# An antibody Fv against a Bacillales HTH-type transcriptional activator

Target sequence: MESSCQVDTALEILVGKWKHKILFQLINHDVMRFNELKRSIPGITQKMLTSQLRELEQNDIIQRQVYPQIPPKVEYSMTPYGESLKPLLDAMHSWGSNHIKHLDQLFPQTNEQ

Starting Fv, heavy chain (HC) and light chain (LC), each numbered sequentially: VH: EVKLLESGPGLVAPSESLSITCTISGFDLSKKRMSWIRQPPGKGLEWLGVIEPDGDTDFNSLFKSRLSITRDNSKSQVFLEMDSLQTDDTAMYYCAKVKHVRGMDYWGQGTSVTVSS VL: EIVMTQSPKFMSTSIGDRVNITCKATQNIKKYVTWYQQKPGQSPQALIFLASHRFTGVPARFTGSGSGTDFTLTINNVKSEDLADYFCLQTYSTDQTFGSGTKLEIK

Folding the sequences together gives this model.
């Protein structure tokens, strides 16, 4: 079991401010267009979103569907392979939520309560 | 658990209108694309149209002039309306959840509509 | 409009047999085909998506193959509960279209 090396591999896909936010949006909405994703992720630039989506597509995490109409409609969704990340993302979210609660119990607000 | 339940009039007179309600539980309708499909007795499936989370629609061109699809996300409901029914509109009518390029992953049990005088 | 031509319309088979059902699209739709099973008196149930991926809970004896214009649903080791109508669906365009269906009967 090569767990330490393969953890680095998983982190390469998930590290950063943007990829997990993109993935949560696509999991929750099933499909989104570029501008919908951009609006749902405050602070992301068009250039950054483009590069993040490209990287996720190159790793077979998401799929991009282009409909040849005028104007062209472009939609993004999770691949079957990409959906295998959902339990991991859920576990990370759950642990983060519990961690915040843990810190609140250690350092309760003392002023306005 | 995901559940879709169609509710319609059962019997409709020719030239009248059809209104069917799909009630959804088990997922957040405001984030999901929904479709309507019908099946005439003993025949195949006919895709009628789709509605996006934002209310944008697309319809089968054969039915486009007679169809309206709307949604009320706060009530977890999607609605099909069809005008000028004729006897060949007799069918089982289904709502279904759409999973992008994977098609309809959850279907209702359907509601039967008979058009006769 | 993308037309899905499904064949055969009717098929009679025996328990344990291998069955192939085909759909042919009027244009290249890559792998965007979904297969459905509809048992008598029931609504359709999803079997295969993206030509070859099984939906959760679908037995391994159901397999899908093909890309481009020609697609096949294969049922290995047919069982009595496989008595149903089978439909393909193209999911390549926003206005999706079904094949005309295949009725599978068990001898």
């Amino acid at each position: 079991m090569e767990s330490s090396c393969q953890v680095d591999t998983a982190l390469e896909i998930l590290v950063g401010k943007w990829k997990h936010k993109i993935l949560f949006q696509l999991i929750n909405h099933d499909v989104m267009r570029f501008n919908e994703l951009k609006r749902s992720i405050p602070g992301i630039t068009q250039k950054m979103l483009t590069s993040q989506l490209r990287e996720l597509e190159q790793n077979d995490i998401i799929q991009r569907q282009v409909y040849p109409q005028i104007p062209p409609k472009v939609e993004y969704s999770m691949t079957p392979y990409g959906e295998s990340l959902k339990p991991l993302l859920d576990a990370m979210h759950s642990w983060g939520s519990n961690h915040i609660k843990h810190l609140d119990q250690l350092f309760p607000q003392t002023n306005e309560q | 658990e995901v559940k879709l339940l169609e509710s319609g009039p059962g019997l409709v007179a020719p030239s009248e209108s059809l209104s069917i309600t799909c009630t959804i539980s088990g997922f957040d309708l405001s984030k999901k694309r929904m479709s309507w499909i019908r099946q005439p007795p003993g025949k195949g499936l006919e895709w009628l149209g789709v509605i996006e989370p934002d209310g944008d629609t697309d319809f089968n061109s054969l039915f486009k002039s007679r169809l309206s699809i709307t949604r009320d996300n706060s009530k977890s409901q999607v609605f099909l309306e069809m005008d000028s029914l004729q006897t060949d509109d007799t069918a089982m009518y289904y709502c279904a959840k759409v999973k992008h390029v994977r098609g309809m992953d959850y279907w209702g049990q359907g509601t039967s509509v008979t058009v006769s005088s | 409009e993308i037309v899905m031509t499904q064949s055969p319309k009717f098929m009679s088979t025996s328990i344990g047999d291998r069955v192939n059902i085909t759909c042919k699209a009027t244009q290249n739709i890559k792998k965007y085909v979904t297969w459905y099973q509809q048992k008598p008196g029931q609504s359709p149930q999803a079997l295969i998506f993206l030509a070859s991926h099984r939906f959760t809970g679908v037995p391994a004896r159901f397999t899908g193959s093909g890309s481009g214009t020609d697609f096949t649903l294969t049922i290995n080791n047919v069982k009595s509960e496989d008595l149903a109508d089978y439909f393909c669906l193209q999911t390549y365009s926003t206005d999706q279209t079904f094949g005309s269906g295949t009725k599978l009967e068990i001898k």

All structures and mutation effects here are computed predictions, not measurements.

## HC CDR3 and the target's Asp30 and Glu83

Once HC Lys99 to Gln and HC Arg102 to Leu are adopted, the binder is predicted to hold the target far more loosely. In the parent, Lys99 forms salt bridges with target Asp30 and Glu83. Arg102 also pairs with Glu83, lies against target Pro80 and hydrogen-bonds to the backbone of Met78 and Thr79. The variant has no reliable pose, plausibly because neutral side chains leave those acids unpartnered.

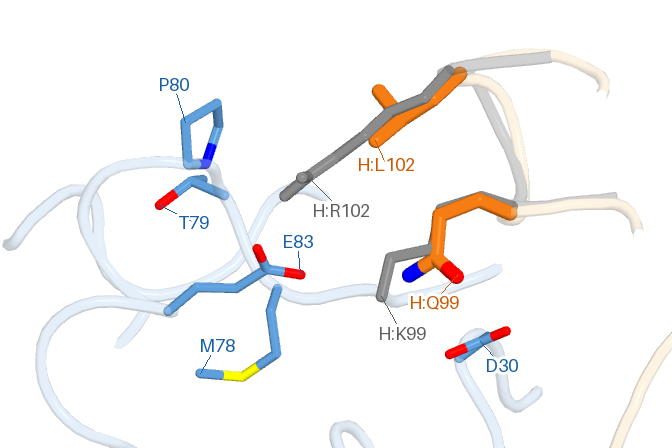
HC Lys99 to Gln and Arg102 to Leu, overlaid on the parent's pose near target Asp30 and Glu83, with old side chains gray, new ones orange and target residues blue. Each close-up shows one of several predicted models, with close polar atoms joined by dashes; the discussion ignores those that don't recur across predictions.

What HC Arg102 to Ser and LC Tyr92 to Phe do, basically, is reduce predicted binding. The pose is uncertain, but serine is uncharged and probably too short to reach target Glu83. Tyr92 bonds to target Gln65 through its backbone, which phenylalanine shares, so suspicion leans toward the HC mutation.

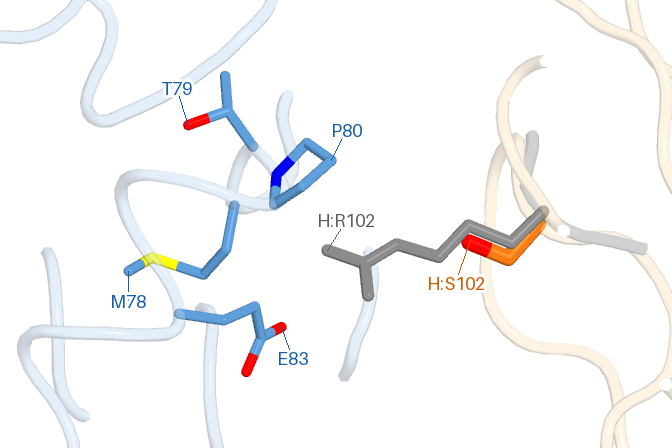
HC Arg102 to Ser beside target Met78, Thr79, Pro80 and Glu83.

Today's variant is HC Lys31 to Leu with HC Lys99 to Arg. Predicted call: much weaker binding, with no dependable pose. Lys31 rests against target Asn28 and His29, a polar spot that may suit leucine poorly. Arginine keeps the charge at 99, so any harm there would more likely come from its shape.

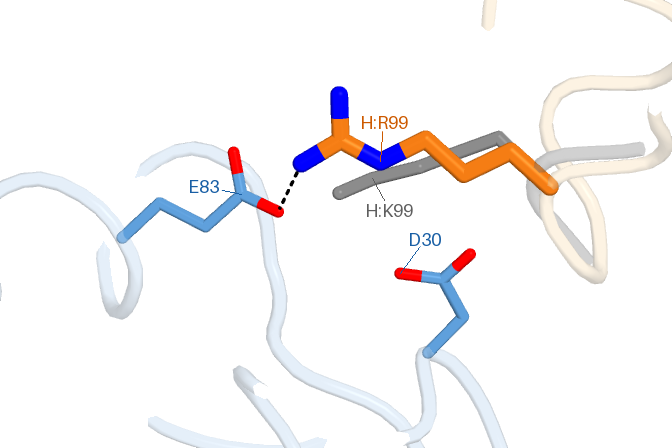
HC Lys99 to Arg near target Asp30 and Glu83.

According to the prediction, the variant with HC Lys32 to Asn, HC Lys99 to Leu and LC Tyr32 to Leu binds far worse than the parent. Both lysines form salt bridges with target Asp30, and Lys32 also bonds to the backbone of target Asn28. LC Tyr32 touches and hydrogen-bonds to target Gln65. Losing these polar groups together could explain why no clear pose emerges.

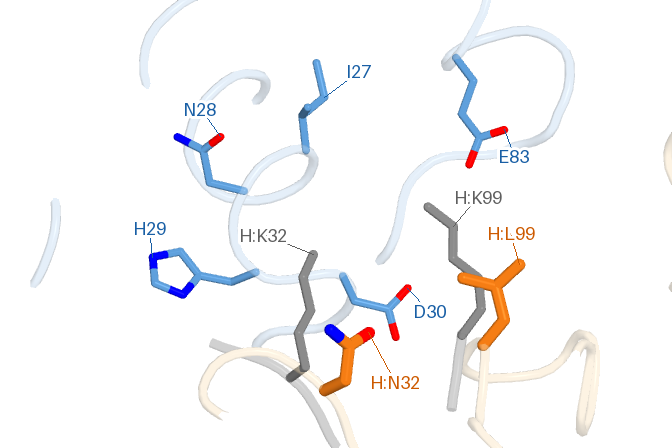
HC Lys32 to Asn and Lys99 to Leu around target Asn28, Asp30 and Glu83.

With HC Lys99 to Phe, HC Val101 to Glu and LC Thr94 to Asn adopted, the modelled grip loosens and the pose is unresolved. Phenylalanine cannot pair with the target's acids, and glutamate puts a negative charge where valine nestles against target Gln65. Thr94 sits against target Tyr67, and its share of the loss is unknown.

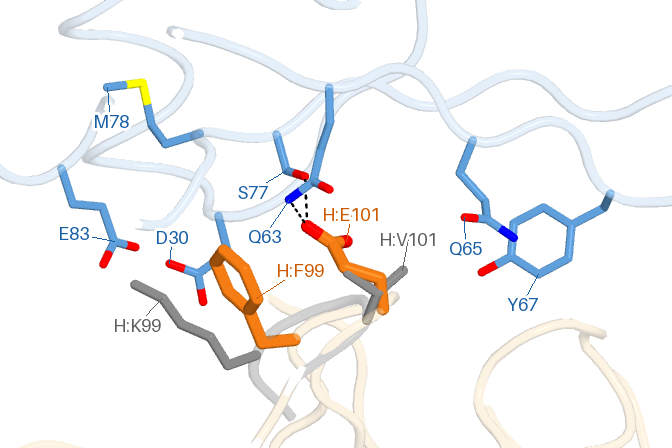
HC Lys99 to Phe and Val101 to Glu near target Asp30, Gln65 and Glu83.

## The loops around the HC CDR3 tip

What HC Lys31 to Arg and HC Val98 to Asp do is sharply reduce predicted binding. Arginine preserves the charge beside target Asn28 and His29. Val98 only grazes target Asp30, but aspartate could repel that acid or disturb the loop. With no trustworthy pose, both remain guesses.

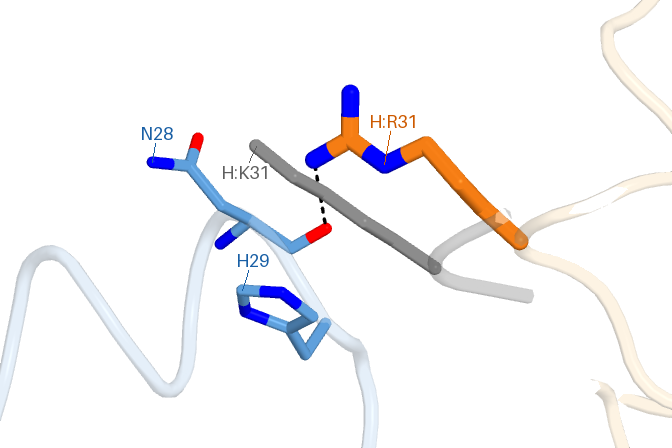
HC Lys31 to Arg beside target Asn28 and His29.

Next come HC Arg102 to Lys, LC Leu50 to Ser and LC Ser93 to Phe. Predicted call: weaker binding, pose uncertain. Lysine keeps the charge but cannot reproduce arginine's spread of hydrogen bonds. Serine gives up leucine's nonpolar cover for target Pro80, and phenylalanine adds bulk where Ser93 just brushes target Tyr67.

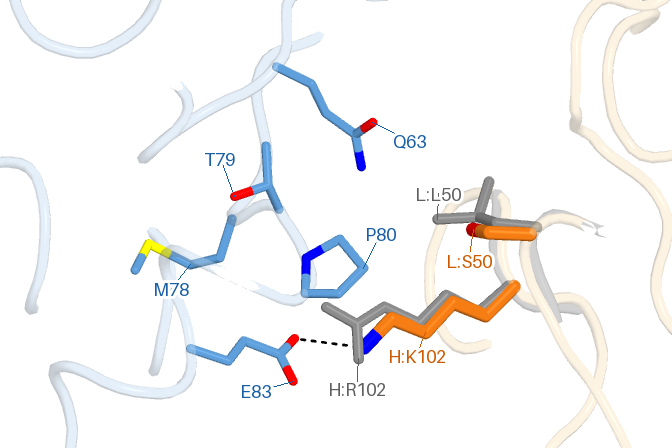
HC Arg102 to Lys and LC Leu50 to Ser near target Met78, Pro80 and Glu83.

By the prediction, HC Val98 to Phe with LC Thr94 to Ala binds far worse than the parent and yields no convincing pose. Alanine offers target Tyr67 less surface than threonine does. Val98 hardly meets the target, so its contacts explain little, though a large ring might distort HC CDR3.

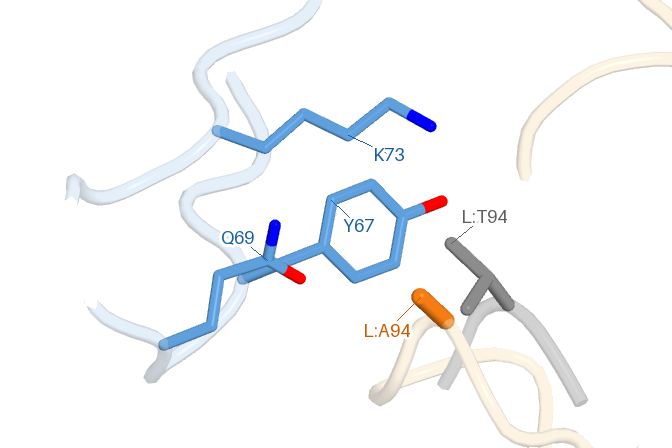
LC Thr94 to Ala near target Tyr67, Gln69 and Lys73.

Once HC Lys31 to Leu and LC Thr94 to Ala are combined, the binder is expected to bind more loosely, again without a settled pose. Contacts with target Asn28, His29 and Tyr67 may suffer. Each mutation fares worse in its earlier pairing, hinting that those partners, HC Arg99 and HC Phe98, carry costs of their own.

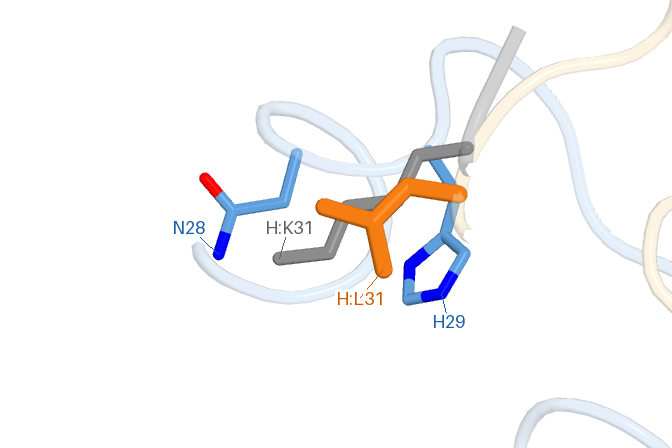
HC Lys31 to Leu beside target Asn28 and His29.

The computed effect of HC Lys32 to Phe with HC His100 to Arg is a large drop in binding. Phenylalanine cannot keep the salt bridge to target Asp30. His100 fits against target Val31 and hydrogen-bonds to Glu75 and Ser77, a niche that the longer arginine may overrun. No firm pose is available to check this.

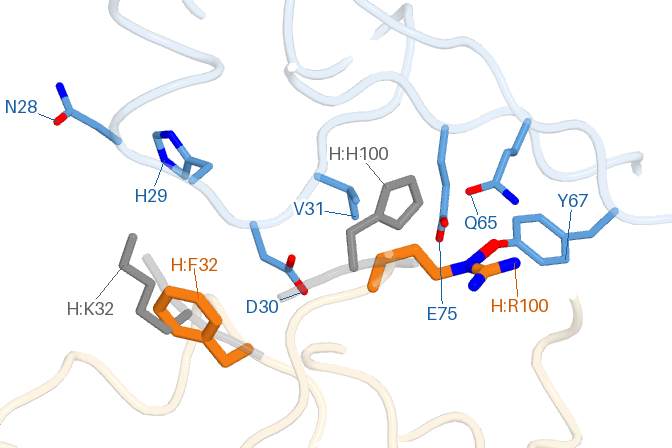
HC Lys32 to Phe and His100 to Arg near target Asp30, Val31 and Glu75.

Up today are HC Arg102 to Glu and LC Thr94 to Ile. Predicted call: reduced binding, with the pose in doubt. Glutamate reverses the charge facing target Glu83, likely turning attraction into repulsion. Isoleucine keeps threonine's branching beside target Tyr67 but lacks its hydroxyl.

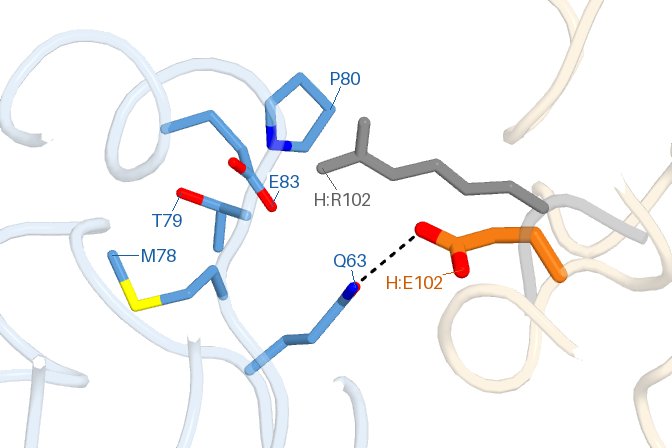
HC Arg102 to Glu near target Pro80 and Glu83.

## HC CDR1, the CDR3 loops and the target's strands

According to the prediction, HC Arg33 to Leu with LC Thr94 to Ser binds far better than the parent, and this variant becomes the new parent. Leucine trades a salt bridge with target Glu75 for nonpolar contact with target Val31, while Ser94 stays against target Tyr67.

Elsewhere, HC Glu52 now pairs with target Arg33, HC Asp56 pairs with target Lys73, and HC Asp58 hydrogen-bonds to target Gln69. HC Asp54 no longer crowds target Glu36, though HC His100 loses its Val31 contact and its bond to Glu75. Removing the binder's arginine may let these HC acids approach the target's basic residues, but neither mutation is tested alone.

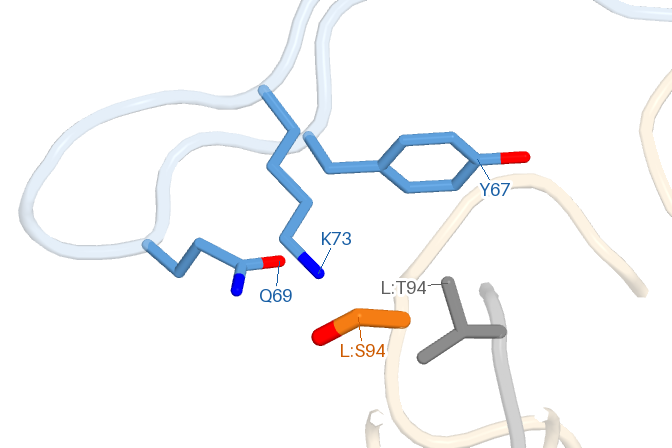
LC Thr94 to Ser near target Tyr67, Gln69 and Lys73.

Once HC Val101 to Ala, LC Tyr92 to Asn and LC Ser94 to Thr are adopted, the binder is predicted to bind more tightly, and all three carry forward. The restored Thr94 hydrogen-bonds to target Gln69. Alanine gives up valine's snug fit against target Gln63 and Gln65, and Asn92 only skims the strand, without Tyr92's backbone bond to Gln65. LC Thr91 gains a backbone bond to Gln65 as LC Tyr32 loses its hydrogen bond there. These mixed exchanges do not clearly account for the gain.

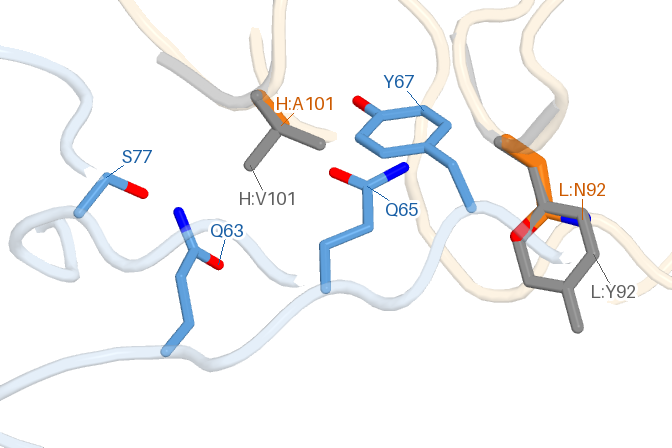
HC Val101 to Ala and LC Tyr92 to Asn near target Gln63, Gln65 and Tyr67.

What HC Arg102 to Val and LC Asn92 to Gln do, basically, is cut predicted binding steeply, leaving no credible pose. In the current parent, Arg102 has moved to lie against target Tyr67 and pair with Glu75, despite nearby target Lys73. Valine can supply neither that reach nor that charge. Asn92's faint contacts say little about glutamine.

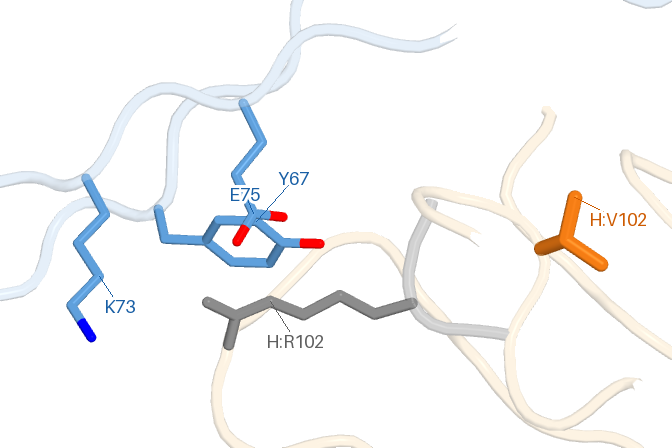
HC Arg102 to Val, overlaid on the parent's pose near target Tyr67, Lys73 and Glu75.

Today it is HC Lys31 to Tyr, HC Lys32 to Thr and HC His100 to Asn. Predicted call: far weaker binding and an unreliable pose. The parent's lysines hold the target loop at Asn28, His29 and Asp30, and His100 now hydrogen-bonds to target Glu83. Threonine forfeits the Asp30 salt bridge, and the other mutations may add to the cost.

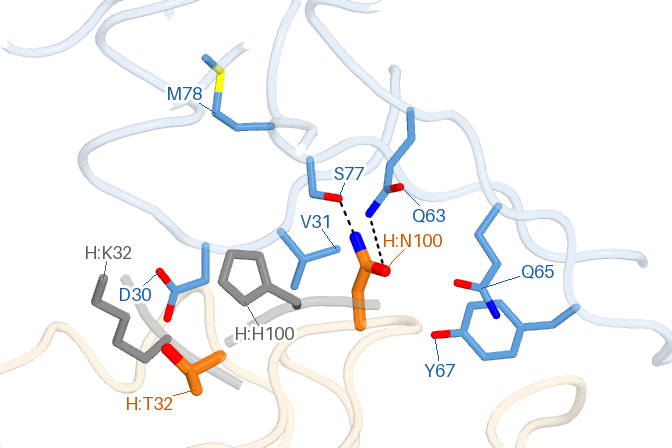
HC Lys32 to Thr and His100 to Asn near target Asp30, Val31 and Ser77.

The prediction has HC Val98 to Ile, HC Ala101 to Ser and LC Asn92 to Thr binding far worse than the parent, with no assured pose. All three original residues make only glancing contact, Val98 near target Asp30 and the others near Gln65 and Tyr67. Contacts do not explain so large a loss, and loop shape may be involved.

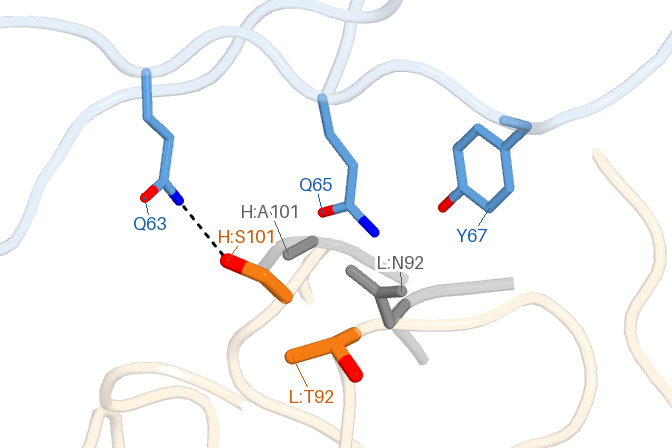
HC Ala101 to Ser and LC Asn92 to Thr near target Gln63, Gln65 and Tyr67.

With HC Leu33 to Phe and HC Asp56 to Gln adopted, the binder is expected to bind about as before, so the parent stays. The ring keeps the contact with target Val31 and extends to Glu75. Gln56 retains a hydrogen bond to target Arg33 but loses aspartate's salt bridges with that residue and Lys73. A gain and a loss may be cancelling.

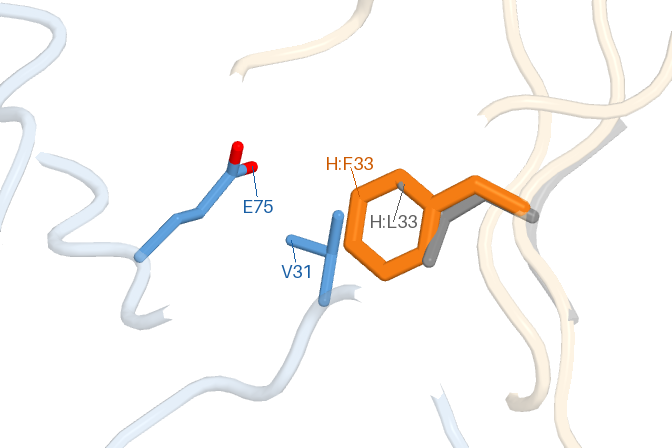
HC Leu33 to Phe beside target Val31 and Glu75.

What HC Leu33 to Tyr and HC Ala101 to Val do is boost predicted binding, and both are kept. Like phenylalanine, tyrosine spans target Val31 and Glu75, and its hydroxyl can add the hydrogen bond now seen to Glu75. Valine again settles against target Gln63 and Gln65. LC Lys30 and LC Asn92 gain hydrogen bonds to Gln65, while LC Thr91 loses its own and HC Arg102 sits less closely against Glu75. Either mutation, or both, could underlie the gain.

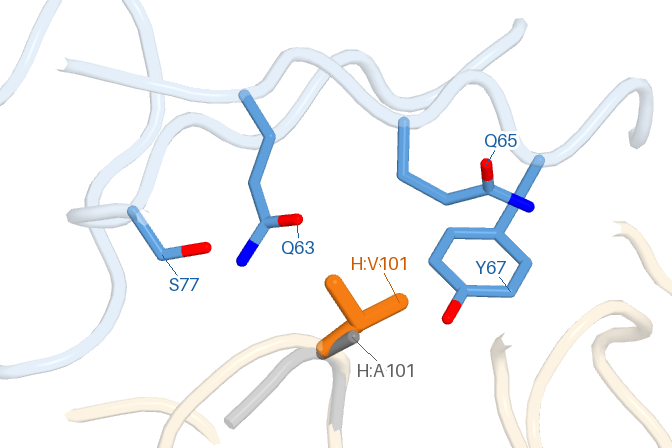
HC Ala101 to Val near target Gln63, Gln65, Tyr67 and Ser77.

## The whole interface

This variant is the best overall, with a confident pose and far stronger predicted binding than the starting Fv. After the reversions, it differs only by HC Arg33 to Tyr and LC Tyr92 to Asn.

Final sequence: VH: EVKLLESGPGLVAPSESLSITCTISGFDLSKKYMSWIRQPPGKGLEWLGVIEPDGDTDFNSLFKSRLSITRDNSKSQVFLEMDSLQTDDTAMYYCAKVKHVRGMDYWGQGTSVTVSS VL: EIVMTQSPKFMSTSIGDRVNITCKATQNIKKYVTWYQQKPGQSPQALIFLASHRFTGVPARFTGSGSGTDFTLTINNVKSEDLADYFCLQTNSTDQTFGSGTKLEIK

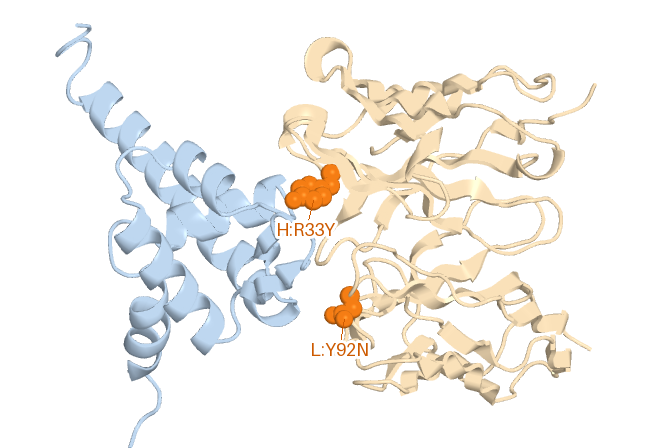
The final complex, with the target pale blue, the binder pale orange and side chains that differ from the start as orange spheres.

Because mutations always come in groups, preferences at single positions are inferences. The predictions favor matching the target's charges patch by patch. Target Asp30 calls for lysines at HC 32, 97 and 99, with HC Lys31 against neighboring His29. Target Arg33 and Lys73 suit the acids at HC 52, 56 and 58. HC Arg102 pairs with target Glu75, and HC His100 bonds to Glu83.

At HC 33, the predictions favor an uncharged side chain covering target Val31, with the best design using a tyrosine that also bonds to Glu75. The target's strand takes a compact nonpolar residue at HC 101, with polar partners at LC 30 and 92 for Gln65 and at LC 94 for Gln69. LC Phe49, Leu50 and His53 supply the cover for target Pro80.

The predictions argue against arginine at HC 33 and against stripping positive charge from the residues facing the target's acids. Even conservative swaps deserve caution: every variant that alters HC Lys31, Lys32, Val98, Lys99, His100 or Arg102 is predicted to bind more weakly than its parent.